Q: The target is an S24 family peptidase from Desulfovibrionaceae.

Target sequence: RKGNPRDMVLMRVSGDSMEPEIMDNDIVLIDQGKRDVTPGRLYAIGFDEAIYLKRIDILPGKVILKSTNAAYPPVELDTRGDCEDAFRVIGRVLGCGREYK

Starting binder: MDMELSPRAGVFSPEEEEELNRRIREVERRLRREARRRGEEVSATEVMLEALIEFYRARGEKFNELDL

Co-folded model of the target and the binder:
């Protein structure tokens, strides 16, 4: 009866915006129970119909979504008003797995 | 391309899923024993991280913890 959104989930990564920290085809572990933002930490976020990986900084009146790959500039979102309609925090990324040979 | 996540089925093969689940149960049993001695709850975070680290290591691969 008492449901808590603490489910851990593994997801496949596609793309390069968090390279070299996280690489294309990595597997990430996400804790859906950790949705409170700690600035500078890595989160899975929902934006439109997709889920992205971003680091989140909080500033007065705005949120900054950052990529590790410098080729991707930061995205600023205005938090005055209904910023919840712009994006949703899915959970904190706890680790990633990569195949080696 | 901006990095996207896929929740698509088949992250691991059925055999790999079974092995991962086995390791999760083993780690949980061990950590529950330790937590019982301290009157605490089992940490799902610690169970999953430890199980995944062991799972990848057994395959000659690595699972990296990110700064928490």
């Amino acid at each position: 009866r008492k449901g808590n959104p603490r489910d851990m989930v593994l997801m496949r990564v596609s793309g390069d915006s968090m390279e070299p920290e996280i690489m294309d085809n990595d597997i990430v572990l996400i804790d859906q129970g950790k949705r409170d933002v700690t600035p500078g930490r890595l989160y899975a976020i929902g934006f439109d119909e997709a889920i992205y990986l971003k680091r989140i900084d909080i500033l007065p009146g705005k949120v900054i979504l950052k990529s590790t790959n410098a080729a991707y500039p930061p995205v600023e979102l205005d938090t005055r008003g209904d910023c919840e309609d712009a994006f949703r925090v899915i959970g904190r990324v706890l680790g990633c797995g990569r195949e080696y040979k | 391309m901006d990095m996207e996540l896929s929740p698509r089925a088949g992250v691991f093969s059925p055999e790999e899923e079974e092995e991962l689940n086995r390791r999760i149960r083993e780690v949980e049993r061990r950590l529950r024993r330790e937590a019982r001695r301290r009157g605490e709850e089992v940490s799902a975070t610690e169970v999953m991280l430890e199980a995944l680290i062991e799972f990848y290591r057994a395959r000659g691969e690595k699972f990296n913890e990110l700064d928490l």

A: Every structure and every effect on binding described here is predicted by computation, not measured.

Q: The first candidate puts isoleucine in place of the binder's Leu66, a loop residue against the target's Val93, Leu94 and Gly95. What happens?

A: It scores above the start and becomes the template, the design that subsequent mutations build on. Ile66 keeps the backbone hydrogen bond with target Leu94 and now reaches Ile22, Leu42 and Cys96. Its branching probably suits this hydrophobic patch.

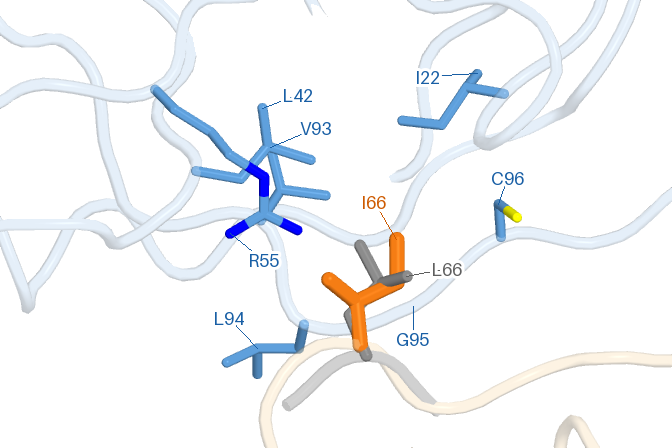
Isoleucine in place of Leu66 near target Ile22, Leu42 and Leu94, with the old side chain gray, the new orange and target residues blue. The close-ups each come from a single predicted structure, whose polar contacts are dashed; some don't hold up in repeat predictions, and the text doesn't count them.

Q: What about alanine in place of both Gly60, which grazes target Tyr100, and Glu65, which brushes Leu94 and Gly95?

A: The pair is computed to be strongly unfavorable. Ala60 has no lasting contact and Ala65 remains peripheral, which explains little. The loop may need glycine's flexibility, but neither mutation is tested alone.

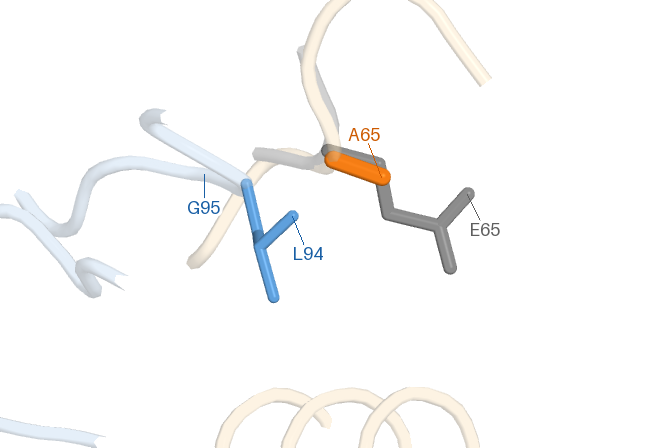
Alanine in place of Glu65, beside target Leu94 and Gly95.

Q: And phenylalanine in place of Gly60 with arginine in place of Glu65, at the same lightly touching positions?

A: This candidate scores far below the template. No reliable binding arrangement emerges, so there are no contacts to interpret, and either mutation could be responsible.

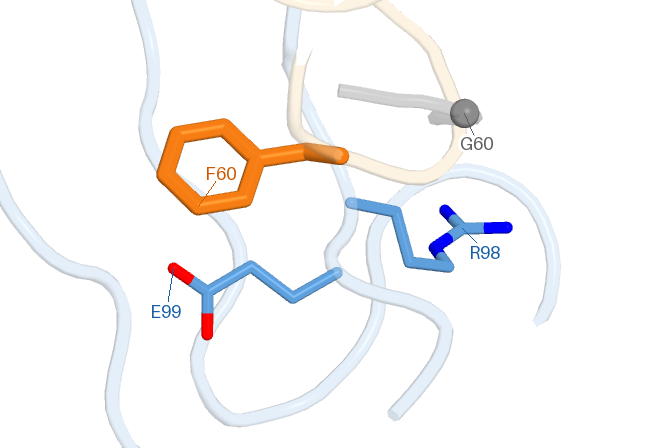
Phenylalanine in place of Gly60, overlaid on the earlier pose near target Arg98 and Glu99.

Q: Binder Glu41 rests against target Lys2 and hydrogen-bonds to it through the backbone. How does asparagine in its place fare?

A: The modelled interaction is about unchanged, so the template stays. Asn41 has no persistent partner, and binder Ala44 leaves target Pro5, suggesting these contacts contribute little.

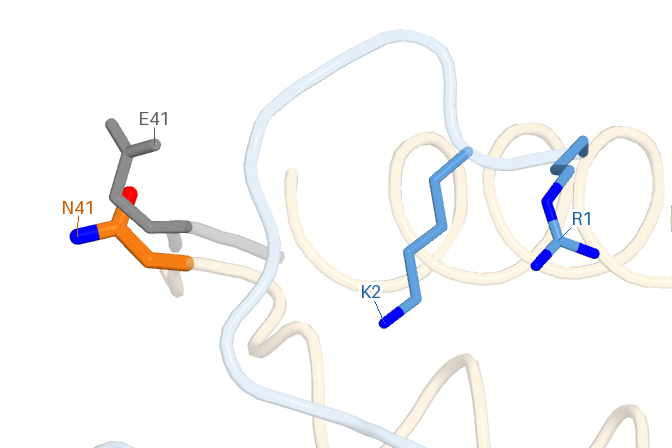
Asparagine in place of Glu41, near target Arg1 and Lys2.

Q: Next comes asparagine in place of Ile66, which lies against target Ile22, Leu42, Gly95 and Cys96.

A: That is expected to be a much weaker binder. Asn66 hydrogen-bonds to the target backbone at Val93 and Leu94 but gives up isoleucine's packing, while binder Asp67 loses target Arg41 and Arg55. A polar amide seems a poor match for this greasy patch.

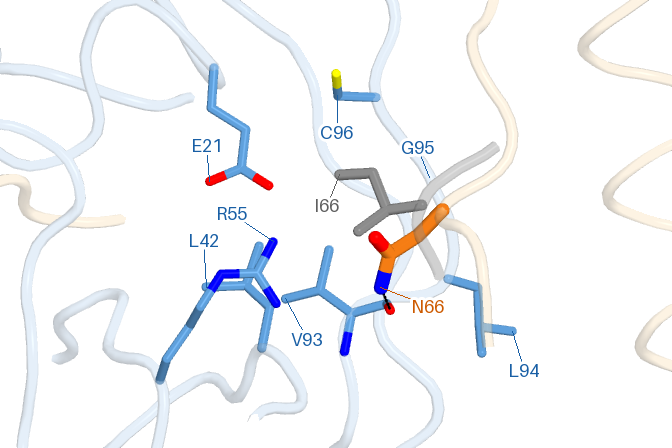
Asparagine in place of Ile66, among target Leu42, Val93 and Leu94.

Q: Helical Ala44 meets target Lys2 through Pro5, and strand residue Phe63 covers target Gly95 through Gly97. What of glutamine in place of Ala44 with tyrosine in place of Phe63?

A: The candidate is predicted to bind far more weakly. Gln44 keeps only Gly3 and Pro5. Tyr63 adds hydrogen bonds to the target backbone at Ile27, Leu29 and Gly95, but binder Lys62 loses its backbone pairing with target Arg98. Either larger side chain might displace the binder.

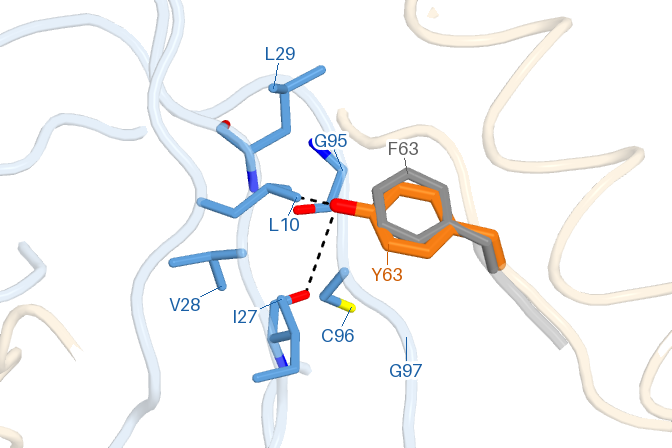
Tyrosine in place of Phe63, near target Ile27, Leu29 and Gly95.

Q: Binder Asp67 forms a salt bridge with target Arg55 and contacts Arg41 and Arg92, with Glu21 nearby. Does asparagine in its place matter?

A: The modelled interaction gets weaker. Asn67 only skims Arg55. With the shape nearly preserved, the likely cause is losing a negative charge among arginines.

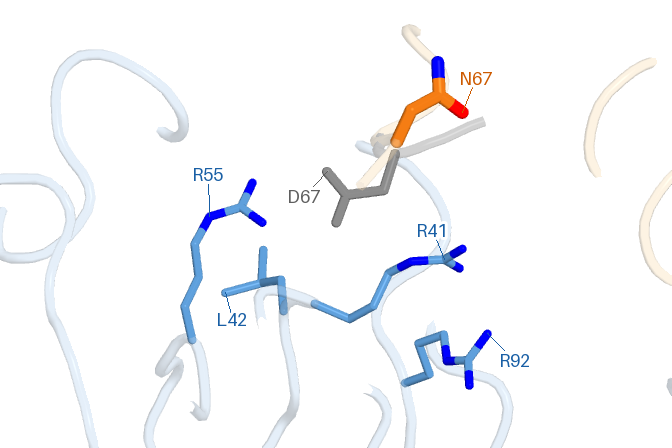
Asparagine in place of Asp67, near target Arg41, Arg55 and Arg92.

Q: How about lysine in place of Glu16, a residue in the binder's first helix with no regular target contact?

A: This mutation is computed to be favorable and joins the template. Lys16 forms a salt bridge with target Glu99, replacing one from binder Arg59, and binder Phe12 gains target Ile27. Reversing the charge near Glu99 plausibly helps.

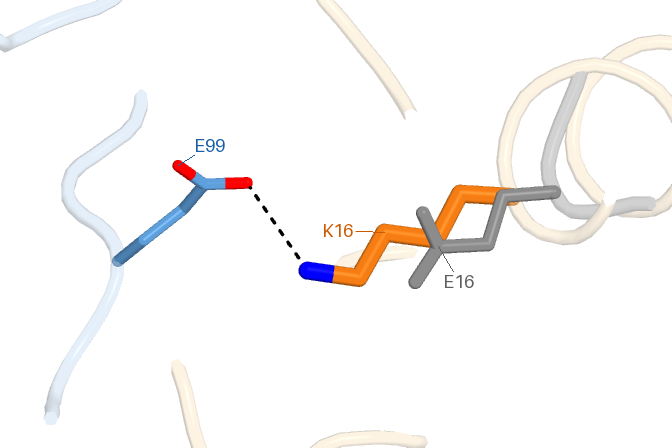
Lysine in place of Glu16, with target Glu99.

Q: Binder Ser6 pairs backbone to backbone with target Arg12. What does phenylalanine in its place do?

A: It scores level with the template and is not kept. The pairing survives, presumably because it needs no particular side chain, and the ring's contact with target Ser14 brings no evident gain.

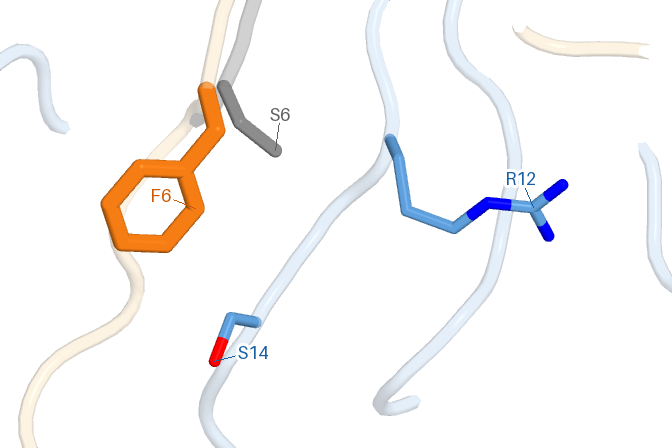
Phenylalanine in place of Ser6, beside target Arg12 and Ser14.

Q: And leucine in place of Met3, which nestles among target Val13, Gly15 through Met18, and Ile22?

A: Predicted binding is about the same, and methionine stays. Leu3 touches only target Ser14 and Gly15; the contacts don't explain why that costs so little.

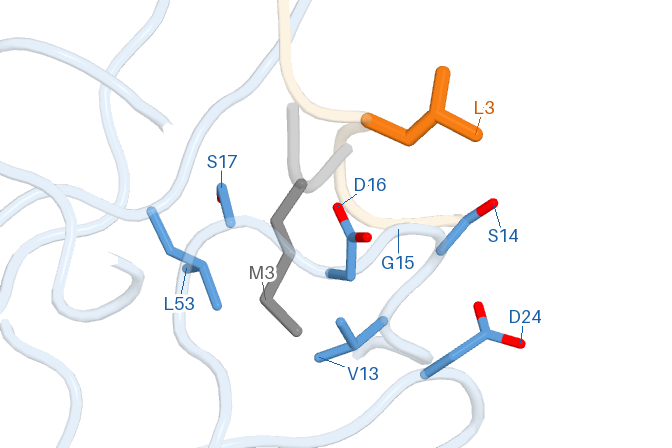
Leucine in place of Met3, near target Val13, Ser14 and Gly15.

Q: Binder Asp2 hydrogen-bonds to target Ser17, lies against Tyr52 and Tyr72, and makes a salt bridge with Lys54. What about arginine in its place?

A: The mutation is computed to be roughly neutral and is left out. Arg2 moves to target Ala50, and binder Met1 and Met3 shed contacts too. This end of the binder seems able to rearrange cheaply.

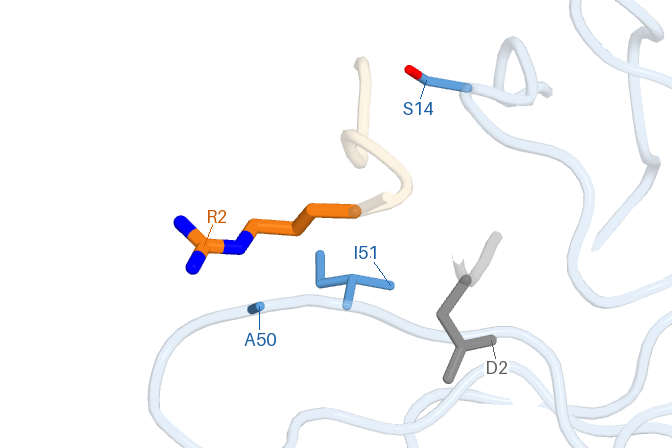
Arginine in place of Asp2 near target Ser14, Ala50 and Ile51, with the old binder overlaid on the new pose.

Q: Loop residue Glu61 touches target Glu99 and Tyr100, hydrogen-bonding to the latter's backbone. Suppose valine goes in its place.

A: The modelled interaction gets much weaker. Val61 retains only packing against Tyr100, binder Lys62 unpairs from target Arg98, and binder Phe12 shifts from target Ile27 to Leu10. Valine's side chain cannot hydrogen-bond, which may loosen the adjoining strand.

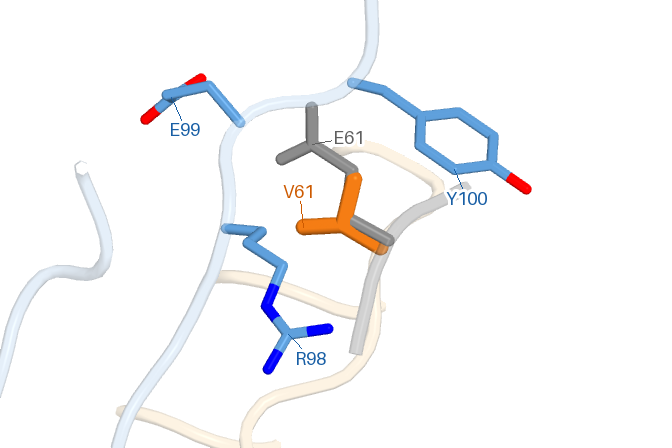
Valine in place of Glu61, near target Arg98, Glu99 and Tyr100.

Q: What follows from arginine in place of Phe63, the ring over target Gly95, Cys96 and Gly97?

A: A far weaker binder is expected, and no trustworthy complex is found. Glycines leave a flat surface that a ring can cover, probably a poor home for a flexible, charged side chain.

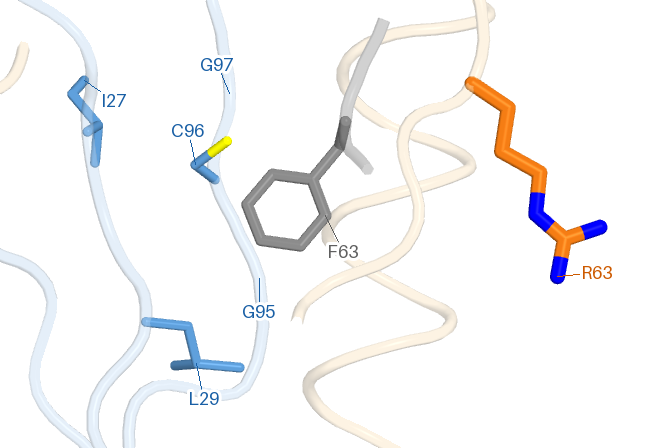
Arginine in place of Phe63, overlaid on the earlier pose near target Gly95, Cys96 and Gly97.

Q: Binder Ser43 hydrogen-bonds to the backbone of target Lys2, and helical Tyr56 leans on target Gly97 and Arg98. How does aspartate in place of Ser43 fare with phenylalanine in place of Tyr56?

A: This candidate is predicted to bind more tightly and becomes the template. Asp43 lies against Lys2 and hydrogen-bonds to the backbone of target Gly3, while Phe56 keeps tyrosine's partners. Binder Val11 and Phe12 gain target Met11 and Glu99, respectively, though Ile66 leaves Cys96. An acid near the target's basic tail may help, as may shedding a hydroxyl; the credit cannot be divided.

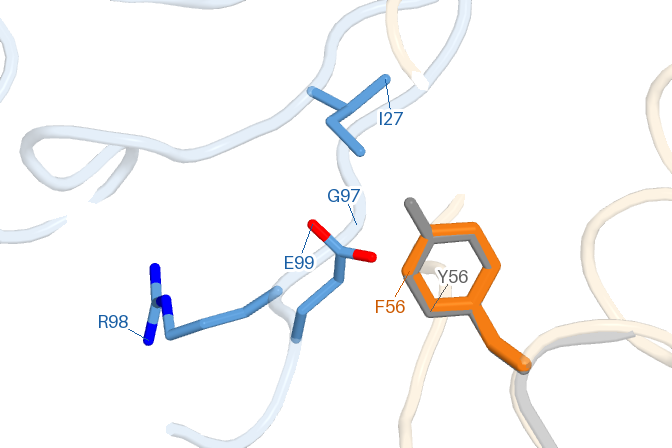
Phenylalanine in place of Tyr56, near target Ile27, Gly97 and Arg98.

Q: What about aspartate in place of Glu61, still alongside target Glu99 and Tyr100?

A: It scores about even with the template, which stands. Asp61 sits near the like charge of Glu99 but keeps the hydrogen bond to Tyr100's backbone. That bond may be why aspartate is tolerated where valine is not.

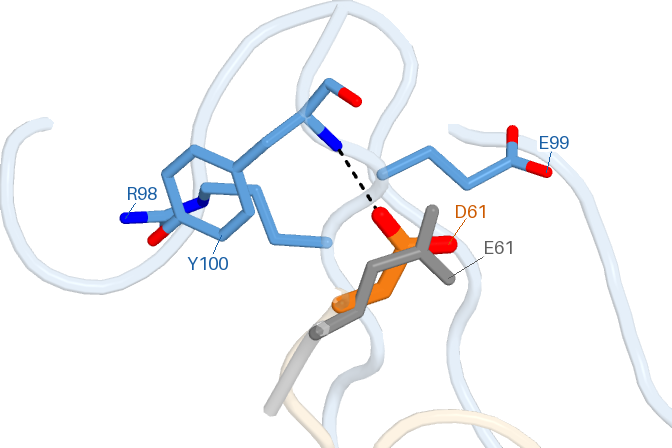
Aspartate in place of Glu61, beside target Glu99 and Tyr100.

Q: And aspartate in place of Glu61 together with arginine in place of Ser6, the backbone partner of target Arg12?

A: No real change in binding is predicted, so neither is kept. Arg6 preserves the backbone pairing and Asp61 the bond to target Tyr100, consistent with both positions allowing some variety.

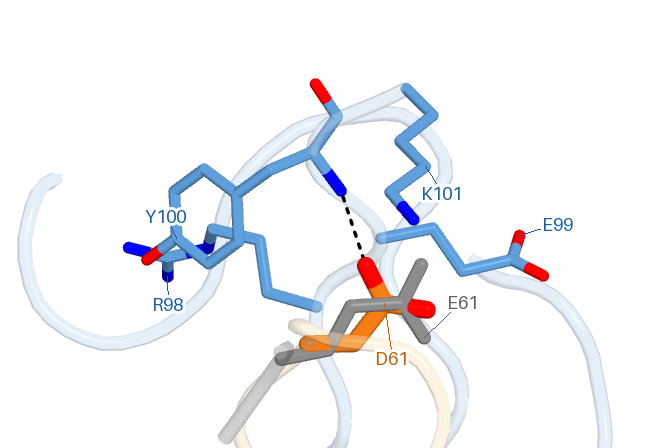
Aspartate in place of Glu61, near target Arg98 through Lys101.

Q: Now take arginine in place of Ser6 with isoleucine in place of Met48, a helical residue touching target Met8 and Leu29.

A: The pair is computed to be about neutral, leaving the template as it is. Ile48 keeps both partners, so another hydrophobic shape apparently serves. Arg6 loses target Arg12, and binder Asp2 loses Ser17, Lys54 and Tyr72, again suggesting an adaptable end.

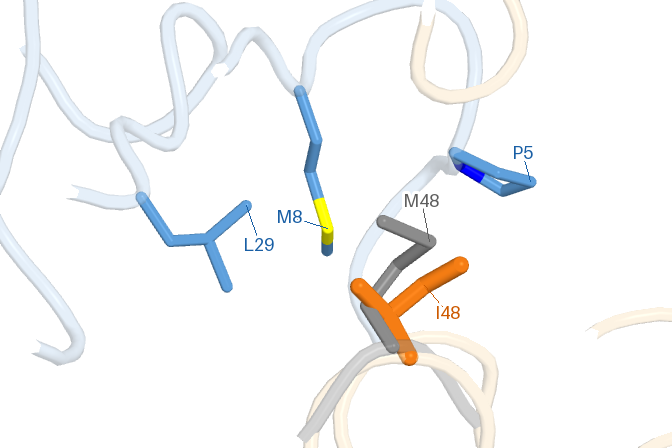
Isoleucine in place of Met48, near target Pro5, Met8 and Leu29.

Q: What happens with lysine in place of Phe12, a loop residue against target Ile27 and Glu99?

A: The candidate scores far below the template. Lys12 hydrogen-bonds to target Asn25 instead, binder Ser6 loses target Arg12, and binder Val11 leaves Leu10 and Met11. New polar contacts from binder Glu17 and Arg25 do not compensate. The ring probably anchors this loop.

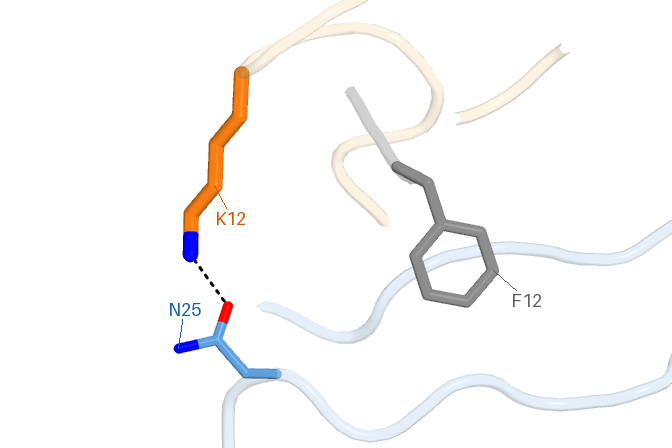
Lysine in place of Phe12 near target Asn25, with the old binder overlaid on the new pose.

Q: Which design comes out best?

A: The one carrying Lys16, Asp43, Phe56 and Ile66. It is predicted to bind far more tightly than the start, with a confidently modelled interface.

Final binder: MDMELSPRAGVFSPEKEEELNRRIREVERRLRREARRRGEEVDATEVMLEALIEFFRARGEKFNEIDL

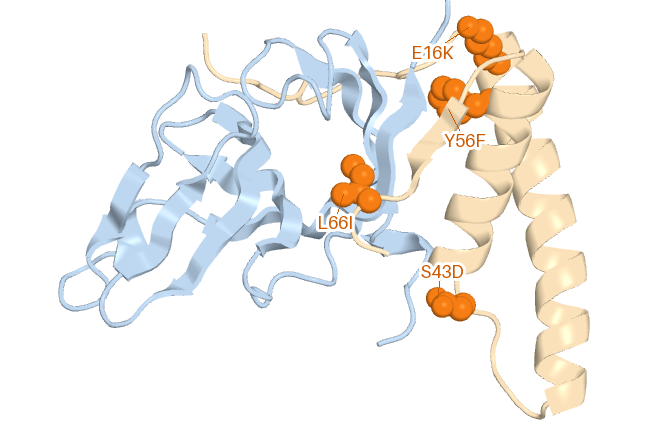
The final complex, target pale blue and binder pale orange, with side chains differing from the start as orange spheres.

Q: What does this target want from a binder?

A: The predictions favor backbone pairing between binder residues 62 to 66 and the target's strand from Leu94 to Arg98, supported by phenylalanine at 63 and isoleucine at 66. Phe12 should cover target Ile27, while hydrophobic residues at 48, 49 and 52 meet the surface around target Leu29.

They also favor an acid at 67 facing target Arg55, lysine at 16 facing Glu99, glutamate or aspartate at 61, and Asp43 with Phe56 as a pair. Binder positions 2, 3, 6 and 41 tolerate the mutations tried. Avoid trading the hydrophobic residues at 12, 63 and 66 for polar or charged ones, removing the acids at 61 and 67, or replacing Gly60 and Glu65 together.